Reading a minibinder interface on CapF

An isoleucine stands out from a strand of the target, offering its branched, nonpolar side chain to a binder amid valines on the neighbouring strands and charged residues on the surrounding loops. The target is a bacterial protein containing the C-terminal domain of the capsular polysaccharide assembling protein CapF.

Target sequence: MKMNVDNRGSFTELVHTLNCGQVSINISKPGITKGEHWHNTKWEQFIVVSGHGLIQLRKEGTDEVLDYEVSGDKIQSVIMLPGYTHNIINLSDTEDLVTVMYCNEIFDPNRPDTYFDKVEK

The binder is a minibinder of 63 residues, with three helices following an N-terminal loop.

Starting design: SMIRPFDPEQLEMAADMAVAALKGNPELREAFEKALRRSIKKNPENAELYREFLDRVLERLDQ

The predicted pose of the binder on its target:
């Protein structure tokens, strides 16, 4: 089944149709960066629900970094496609960054599908 | 600007995902509540939005 990726409306469709995958919550302290990796087949969806952050993506093998500033006062989803290294940075000096995260695959320790590469080189 | 500070559809989706992540995870639930209540205190102008989101998540977890 081909994954449907659409920045404007696919978030609702993904939540309602998914029977497999993993949802988690990340809480990052002020100034913390997490991520710095890409996946070969997994895709992920991040929704910041509190705080102020920056999600950066870069397609492997290229130089362009895409910046998405996100905050809990304007709920938006950002989709991390396979082959894009990504991070999430807490831009606040004082507040936690709370992010709801979806991944379309359940973690398999025999197939982690997670490869380190910093977004900004 | 066409920025809407509250989108009921996005709020509902985010709440459903949060419930799924928190169900059966009391330590994460406690950390989540603390983080949201701290944001409510520090952001009086957005407090109603954050509280409505938090209340929606907790109500569904308790069902």
């Amino acid at each position: 089944m081909k994954m449907n990726v659409d920045n404007r409306g696919s978030f609702t469709e993904l939540v309602h149709t998914l029977n497999c995958g993993q949802v988690s919550i990340n809480i990052s302290k002020p100034g913390i960066t997490k991520g710095e990796h890409w996946h070969n087949t997994k895709w992920e969806q991040f929704i910041v629900v509190s705080g102020h952050g920056l999600i950066q993506l870069r397609k492997e093998g290229t130089d362009e970094v895409l910046d998405y500033e996100v905050s809990g006062d304007k709920i938006q989803s950002v989709i991390m496609l396979p082959g894009y290294t990504h991070n999430i940075i807490n831009l606040s000096d004082t507040e936690d960054l709370v992010t709801v995260m979806y991944c379309n695959e359940i973690f398999d320790p025999n197939r982690p599908d997670t490869y380190f590469d910093k977004v900004e080189k | 600007s066409m920025i809407r500070p509250f989108d009921p559809e996005q709020l509902e989706m985010a709440a459903d995902m949060a419930v799924a992540a928190l169900k059966g995870n009391p330590e994460l639930r406690e950390a989540f509540e603390k983080a949201l209540r701290r944001s409510i205190k520090k952001n009086p102008e957005n407090a109603e939005l954050y509280r409505e989101f938090l209340d929606r998540v907790l109500e569904r977890l308790d069902q």

That isoleucine is target Ile47, and at the start it meets Ala14 and Met17 of the binder's first helix. The second helix runs past target Ile25, Val98 and Ser50 toward Glu95, while the third lies against target Val49, Gly72 and Asp73. All structures and effects described here are computational predictions, judged at the interface rather than measured. Each mutant is made from the best design so far, called the reference, and is compared with it.

1. F6Y is predicted to be helpful. The edit adds a hydroxyl to an aromatic ring in the binder's N-terminal loop, but neither Phe6 nor Tyr6 holds a steady contact with the target. Elsewhere, binder Asn46 comes to rest against target Asp73. The benefit may be indirect, since the contacts at position 6 do not explain it. This mutant becomes the reference.

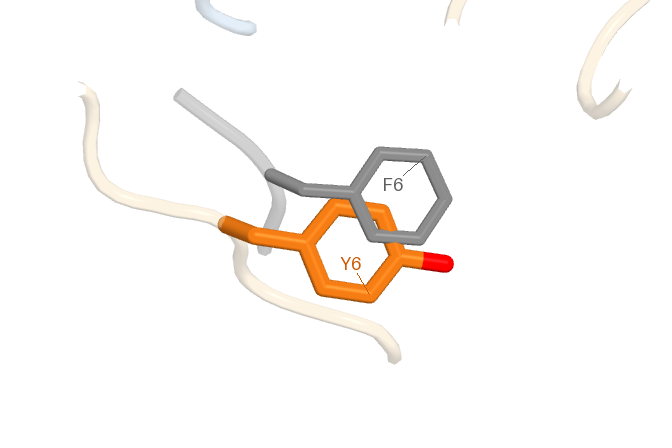
F6Y, with the old side chain in gray and the new in orange; target residues, blue in close-ups, are too distant to be drawn here. In every panel, a dashed line is a polar contact in that particular model; some don't hold up in repeat predictions, and the text doesn't count them.

2. A21Y with N46R is predicted to be severely damaging. In the reference, Ala21 on the first helix nestles against target Val23, Ser24 and Ile25, and the binder's loop residue Asn46 touches target Asp73. The mutant cannot be placed reliably on the target. A tyrosine ring plausibly overfills a space suited to a methyl group, although the arginine may share the blame. Neither edit is kept.

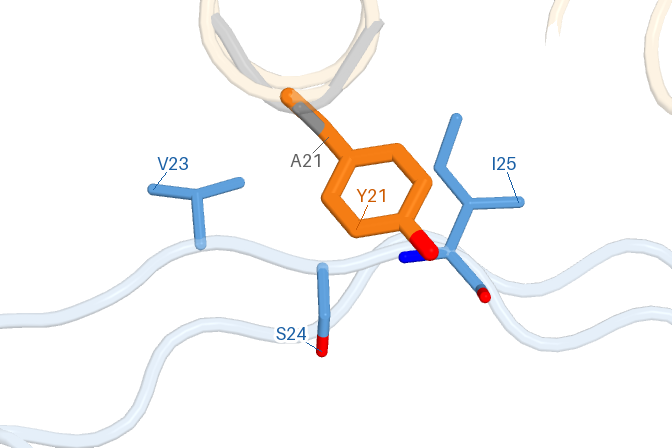
A21Y, overlaid on the reference pose beside target Val23, Ser24 and Ile25.

3. L22D ranks far lower than the reference. Binder Leu22, on the first helix, makes a nonpolar contact with target Ile25, and with aspartate there no convincing complex emerges. The likely cost is trading a hydrophobic partner for a charge that prefers water, and aspartate is also a poor helix former. Leucine stays.

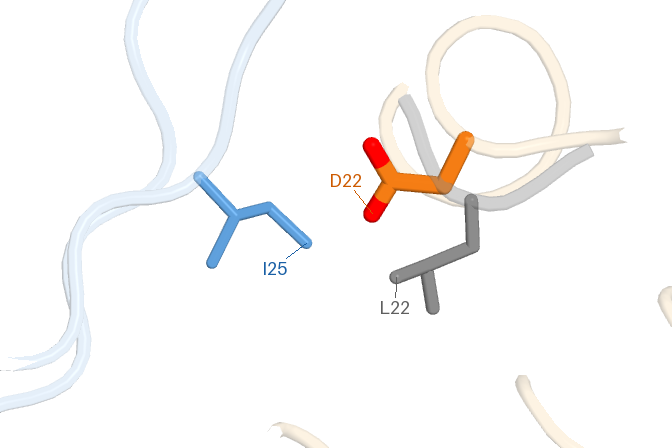
L22D, overlaid on the reference pose next to target Ile25.

4. For R38K with S39L, the predicted effect is strongly negative. On the reference's second helix, Arg38 forms a salt bridge with target Asp96 while lying near the like charge of target Lys29, and Ser39 hydrogen-bonds to target Ser50. The mutant has no dependable bound arrangement. Lysine preserves the charge, whereas leucine removes a hydroxyl and adds bulk, so S39L is the likelier culprit, though it is not tested alone. Both are dropped.

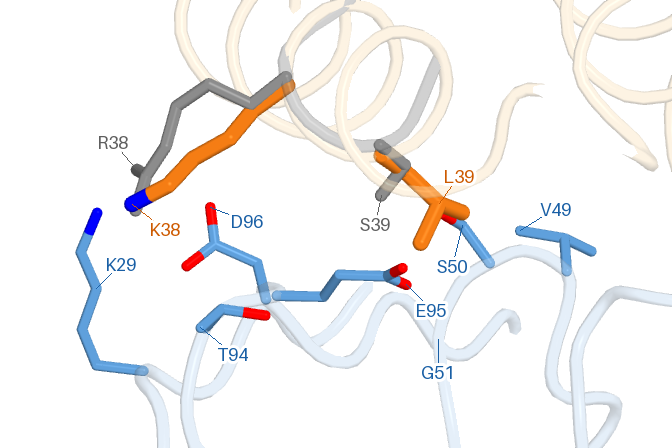
S39L and R38K, overlaid on the reference pose near target Lys29, Ser50, Glu95 and Asp96.

5. M2L with L36I is predicted to be beneficial. Binder Met2 has no lasting target contact, but Leu2 leans on target Leu81 and makes a backbone-to-backbone hydrogen bond with target Ile79. On the second helix, Ile36 only grazes target Ser50 and Val98, which Leu36 contacts more fully. Binder Arg38 also gains a hydrogen bond to the backbone of target Thr94, and binder Ser39 gains one to target Glu95. Fastening the N-terminal loop to a target strand is an appealing explanation, but the two edits cannot be separated. Both pass into the reference.

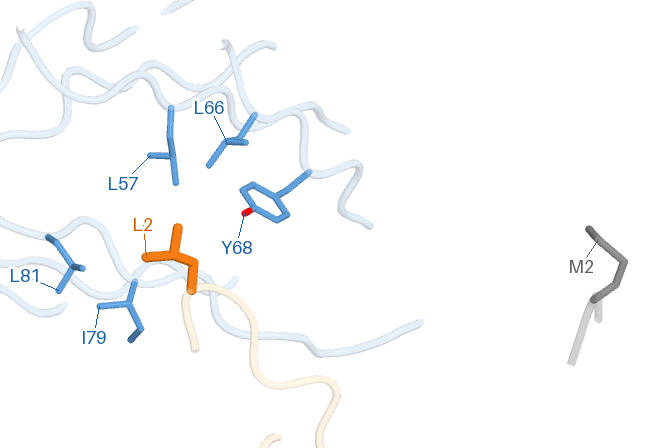
M2L among target Leu57, Leu66, Tyr68, Ile79 and Leu81.

6. A14F with L22Q is predicted to be very harmful. These first-helix positions normally meet the target's isoleucines, Ala14 touching Ile47 and Leu22 touching Ile25. The mutant's position on the target is too uncertain to read new contacts. Phenylalanine may crowd the first site, while glutamine may be too polar for the second. The reference is unchanged.

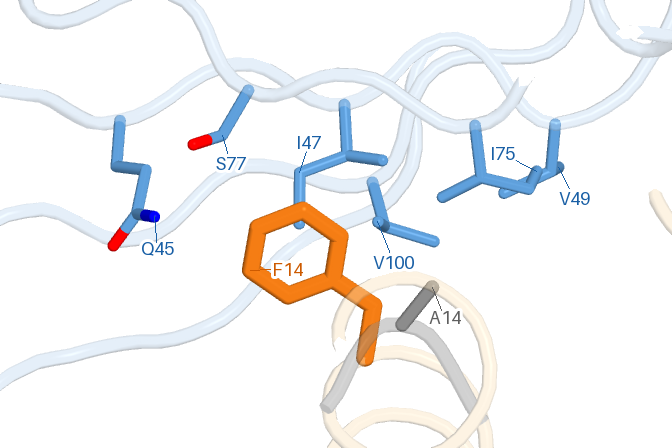
A14F, overlaid on the reference pose near target Gln45, Ile47, Val49 and Ile75.

7. L49I with Y50K ranks higher than the reference. On the third helix, Leu49 touches only target Asp73, whereas Ile49 also reaches Lys74 and Ile75. Binder Lys50 keeps the tyrosine's contacts with target Ser50 and Gly72, and exchanges a hydrogen bond to the backbone of target Gly51 for a salt bridge with Asp73. Broader packing and a complementary charge probably outweigh losses elsewhere, which include the bond from binder Arg38 to target Thr94. Both edits are carried forward, with their separate shares unknown.

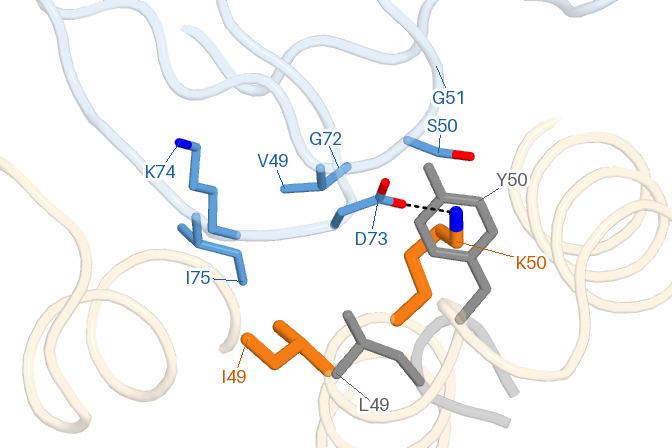
Y50K and L49I with target Ser50, Gly72, Asp73, Lys74 and Ile75.

8. A14N is predicted to be highly deleterious. Binder Ala14 presents just a methyl group to target Ile47, and substituting asparagine leaves no trustworthy model of the complex. Because this edit comes alone, the loss can be assigned to position 14. The larger, polar amide probably finds neither room nor hydrogen-bond partners on this nonpolar patch. Alanine is retained.

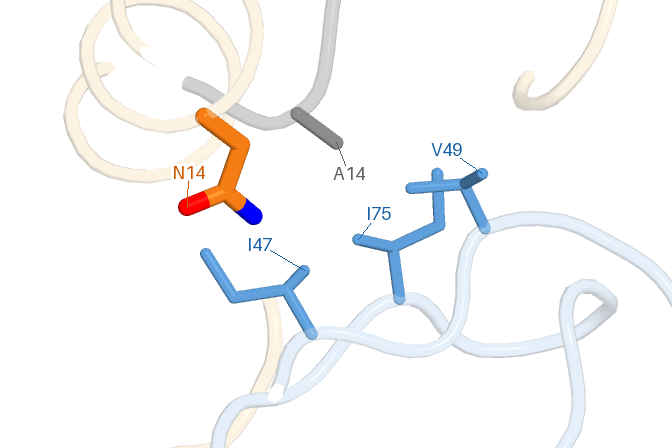
A14N beside target Ile47, Val49 and Ile75.

9. M13Q with A35P is predicted to be neutral. On the first helix, Met13 merely brushes target Gln45 and Ile47, while Gln13 hydrogen-bonds to the former and rests on the latter. On the second, Pro35 keeps alanine's contact with target Asp96 and adds Val98. However, the hydrogen bonds from binder Gln10 to target Ser77 and from binder Ser39 to target Ser50 disappear. Gains and losses may cancel, and the reference stands.

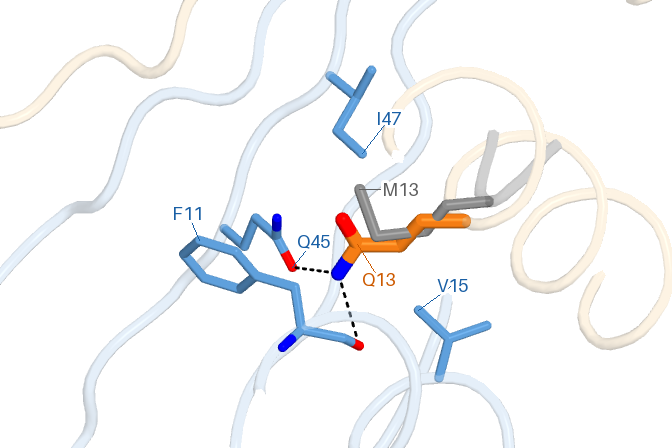
M13Q with target Phe11, Val15, Gln45 and Ile47.

10. Y6F with I49V is predicted to be harmless, with no gain either. By now the binder's Tyr6 lies against target Lys74 and Ile75, and phenylalanine does the same. Binder Val49 likewise preserves isoleucine's contacts with target Asp73, Lys74 and Ile75. The hydroxyl introduced in mutant 1 seems dispensable in this setting, a reminder that an edit's value can depend on the surrounding sequence. The reference keeps Tyr6 and Ile49.

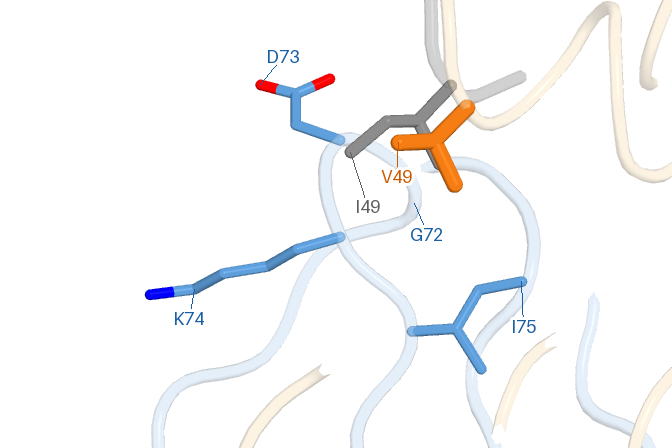
I49V alongside target Gly72, Asp73, Lys74 and Ile75.

11. A14K with I49T ranks much lower. The reference uses Ala14 against target Ile47 and Ile49 against the target loop from Asp73 to Ile75, but the mutant settles into no credible complex. A long, charged lysine probably fits poorly where asparagine already fails. Threonine resembles the tolerated valine in shape, though its hydroxyl could add a penalty. Both edits are discarded.

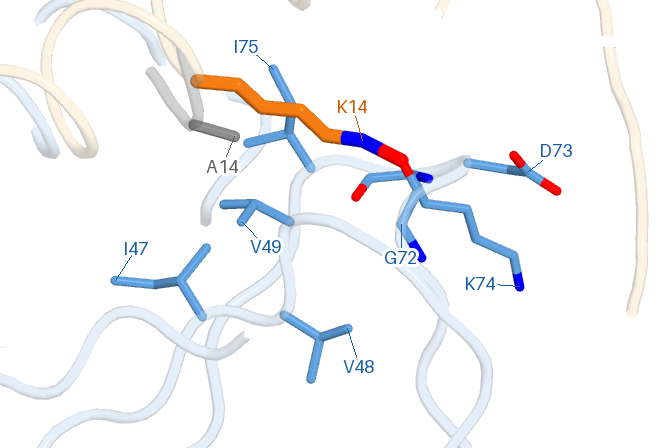
A14K with target residues including Ile47, Val49 and Ile75.

12. The predicted effect of A14W with A18M is sharply negative. The two alanines sit a turn apart on the first helix, Ala14 against target Ile47 and Ala18 just within reach of target Ile25 and Val100. No reliable placement is found for the mutant. Enlarging both side chains probably holds the helix off the target's strands, although this says little about Met18 alone. Both alanines remain.

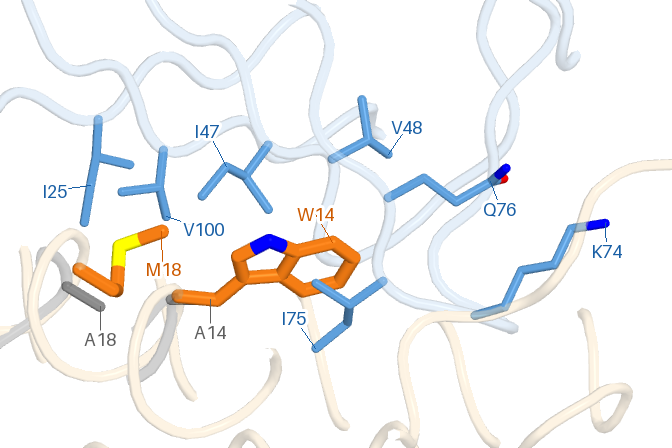
A14W and A18M, overlaid on the reference pose near target Ile25, Ile47, Ile75 and Val100.

13. A31E is predicted to be tolerated, ranking about level with the reference. Alanine and glutamate at this second-helix position both only skim target Ile27, and a new contact between binder Met17 and target Met101 brings no evident advantage. The charge can presumably stay in water at the rim of the interface. The edit is not adopted.

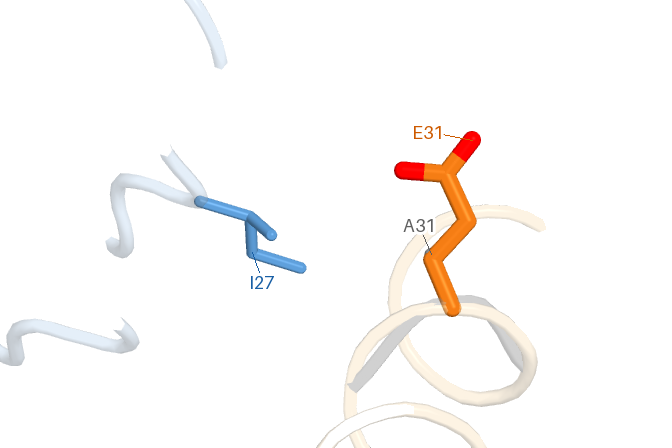
A31E next to target Ile27.

14. L2A with K42R ranks about the same as the reference. Binder Ala2 gives up target Leu81 but retains the contact with Tyr68 and the backbone hydrogen bond with Ile79. On the second helix, Lys42 hydrogen-bonds to target Thr94 and lies against Glu95, whereas Arg42 hardly reaches either. This suggests that backbone pairing matters more at position 2 than side-chain size. Neither edit is taken up.

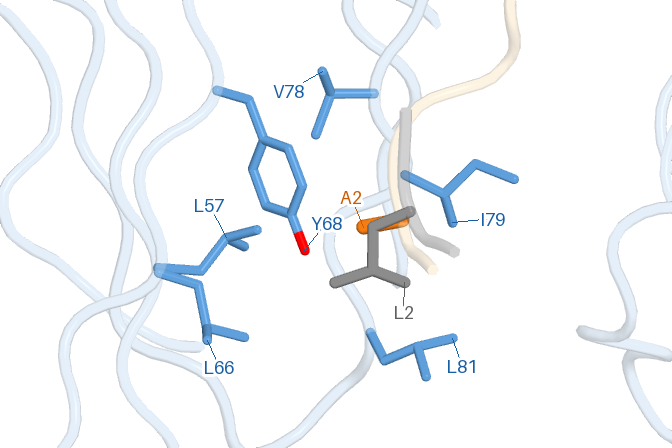
L2A among target Tyr68, Val78, Ile79 and Leu81.

15. L11Y with A14I is predicted to be strongly deleterious. Locally the first helix keeps its partners, with position 11 still on target Ile75 and position 14 on target Ile47. The N-terminal loop, however, loses the backbone hydrogen bonds from binder Leu2 to target Ile79 and from binder Arg4 to target Ser77. Extra bulk at either edited position may shift the binder enough to peel that loop away. The reference holds.

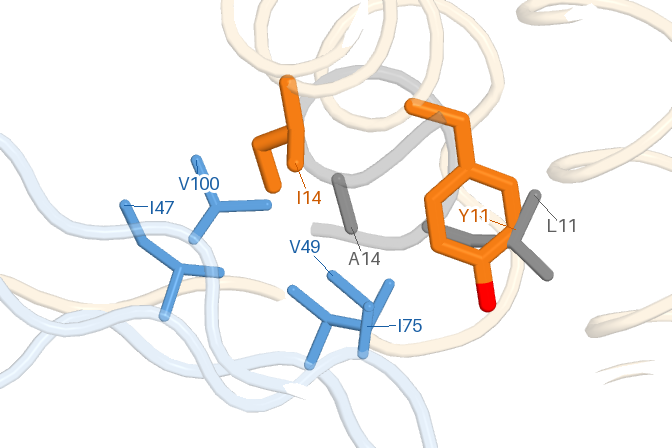
A14I and L11Y with target Ile47, Val49, Ile75 and Val100.

16. K42R alone is predicted to be neutral. Binder Lys42 hydrogen-bonds to target Thr94 and touches Glu95, and arginine here contacts both, bonding to the Thr94 backbone. Either long, positive side chain appears to suit this acidic loop. Since the looser arginine of mutant 14 is also tolerated, the exact geometry probably matters little. Lysine stays.

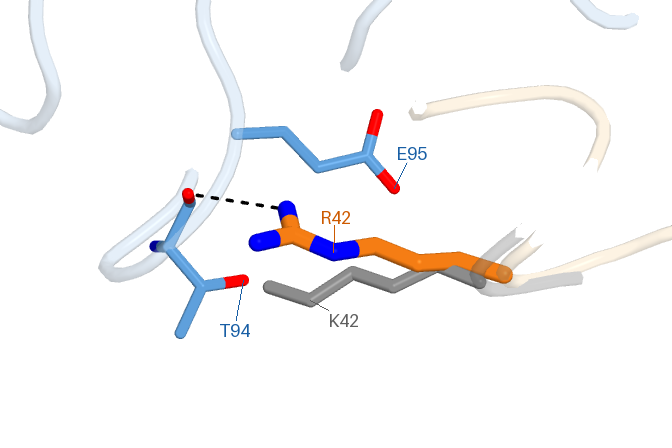
K42R beside target Thr94 and Glu95.

17. A14F with M17L is predicted to be highly damaging. Binder Phe14 keeps target Ile47 and adds Ile75, but Leu17 leaves methionine's partners, target Ile47, Val100 and Tyr102, for Phe11 and Val23. Binder Asp7 gains a salt bridge with target Arg8, while binder Tyr6, Gln10 and Ile49 lose contacts with target Ile75, Ser77 and Asp73, respectively. The pattern suggests a displaced first helix whose new contacts do not repay the old. Neither edit is kept.

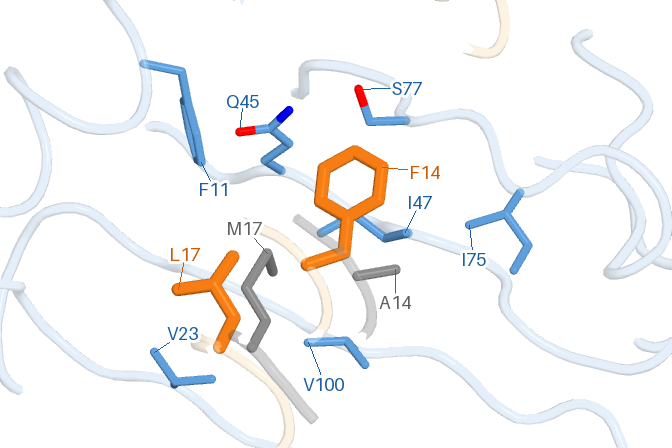
M17L and A14F with target Phe11, Val23, Ile47, Ile75 and Val100.

The best design overall is mutant 7, which carries M2L, F6Y, L36I, L49I and Y50K. It ranks far higher than the starting design, and its interface is predicted with confidence.

Final design: SLIRPYDPEQLEMAADMAVAALKGNPELREAFEKAIRRSIKKNPENAEIKREFLDRVLERLDQ

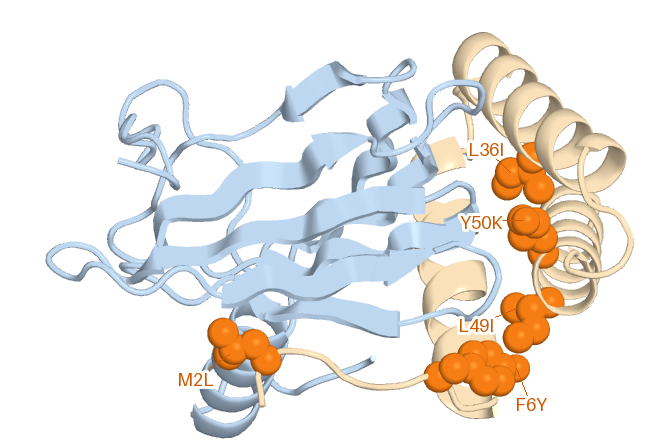
The final complex, with the target in pale blue, the binder in pale orange and side chains that differ from the start as orange spheres.

The predictions favor a binder that lays a close-fitting nonpolar face across target Val23, Ile25, Ile47, Val49 and Val100. Binder Ala14 and Ala21 supply the small side chains, while Met17, Leu22, Phe32 and Phe53 supply the larger hydrophobic ones. Every mutant that replaces Ala14 ranks far lower, although only asparagine is tested alone.

Around that core, the favored design pairs the backbone of binder positions 2 and 4 with target Ile79 and Ser77. It sets an aromatic ring at position 6 and isoleucine or valine at 49 against target Lys74 and Ile75, and offers Lys50 to target Asp73. Small, polar Ser39 and either lysine or arginine at 42 face target Glu95. The predictions argue against a negative charge at binder position 22 and against bulk or polarity at 14, and, on the weaker evidence of paired edits, against large side chains at 18, 21 and 39.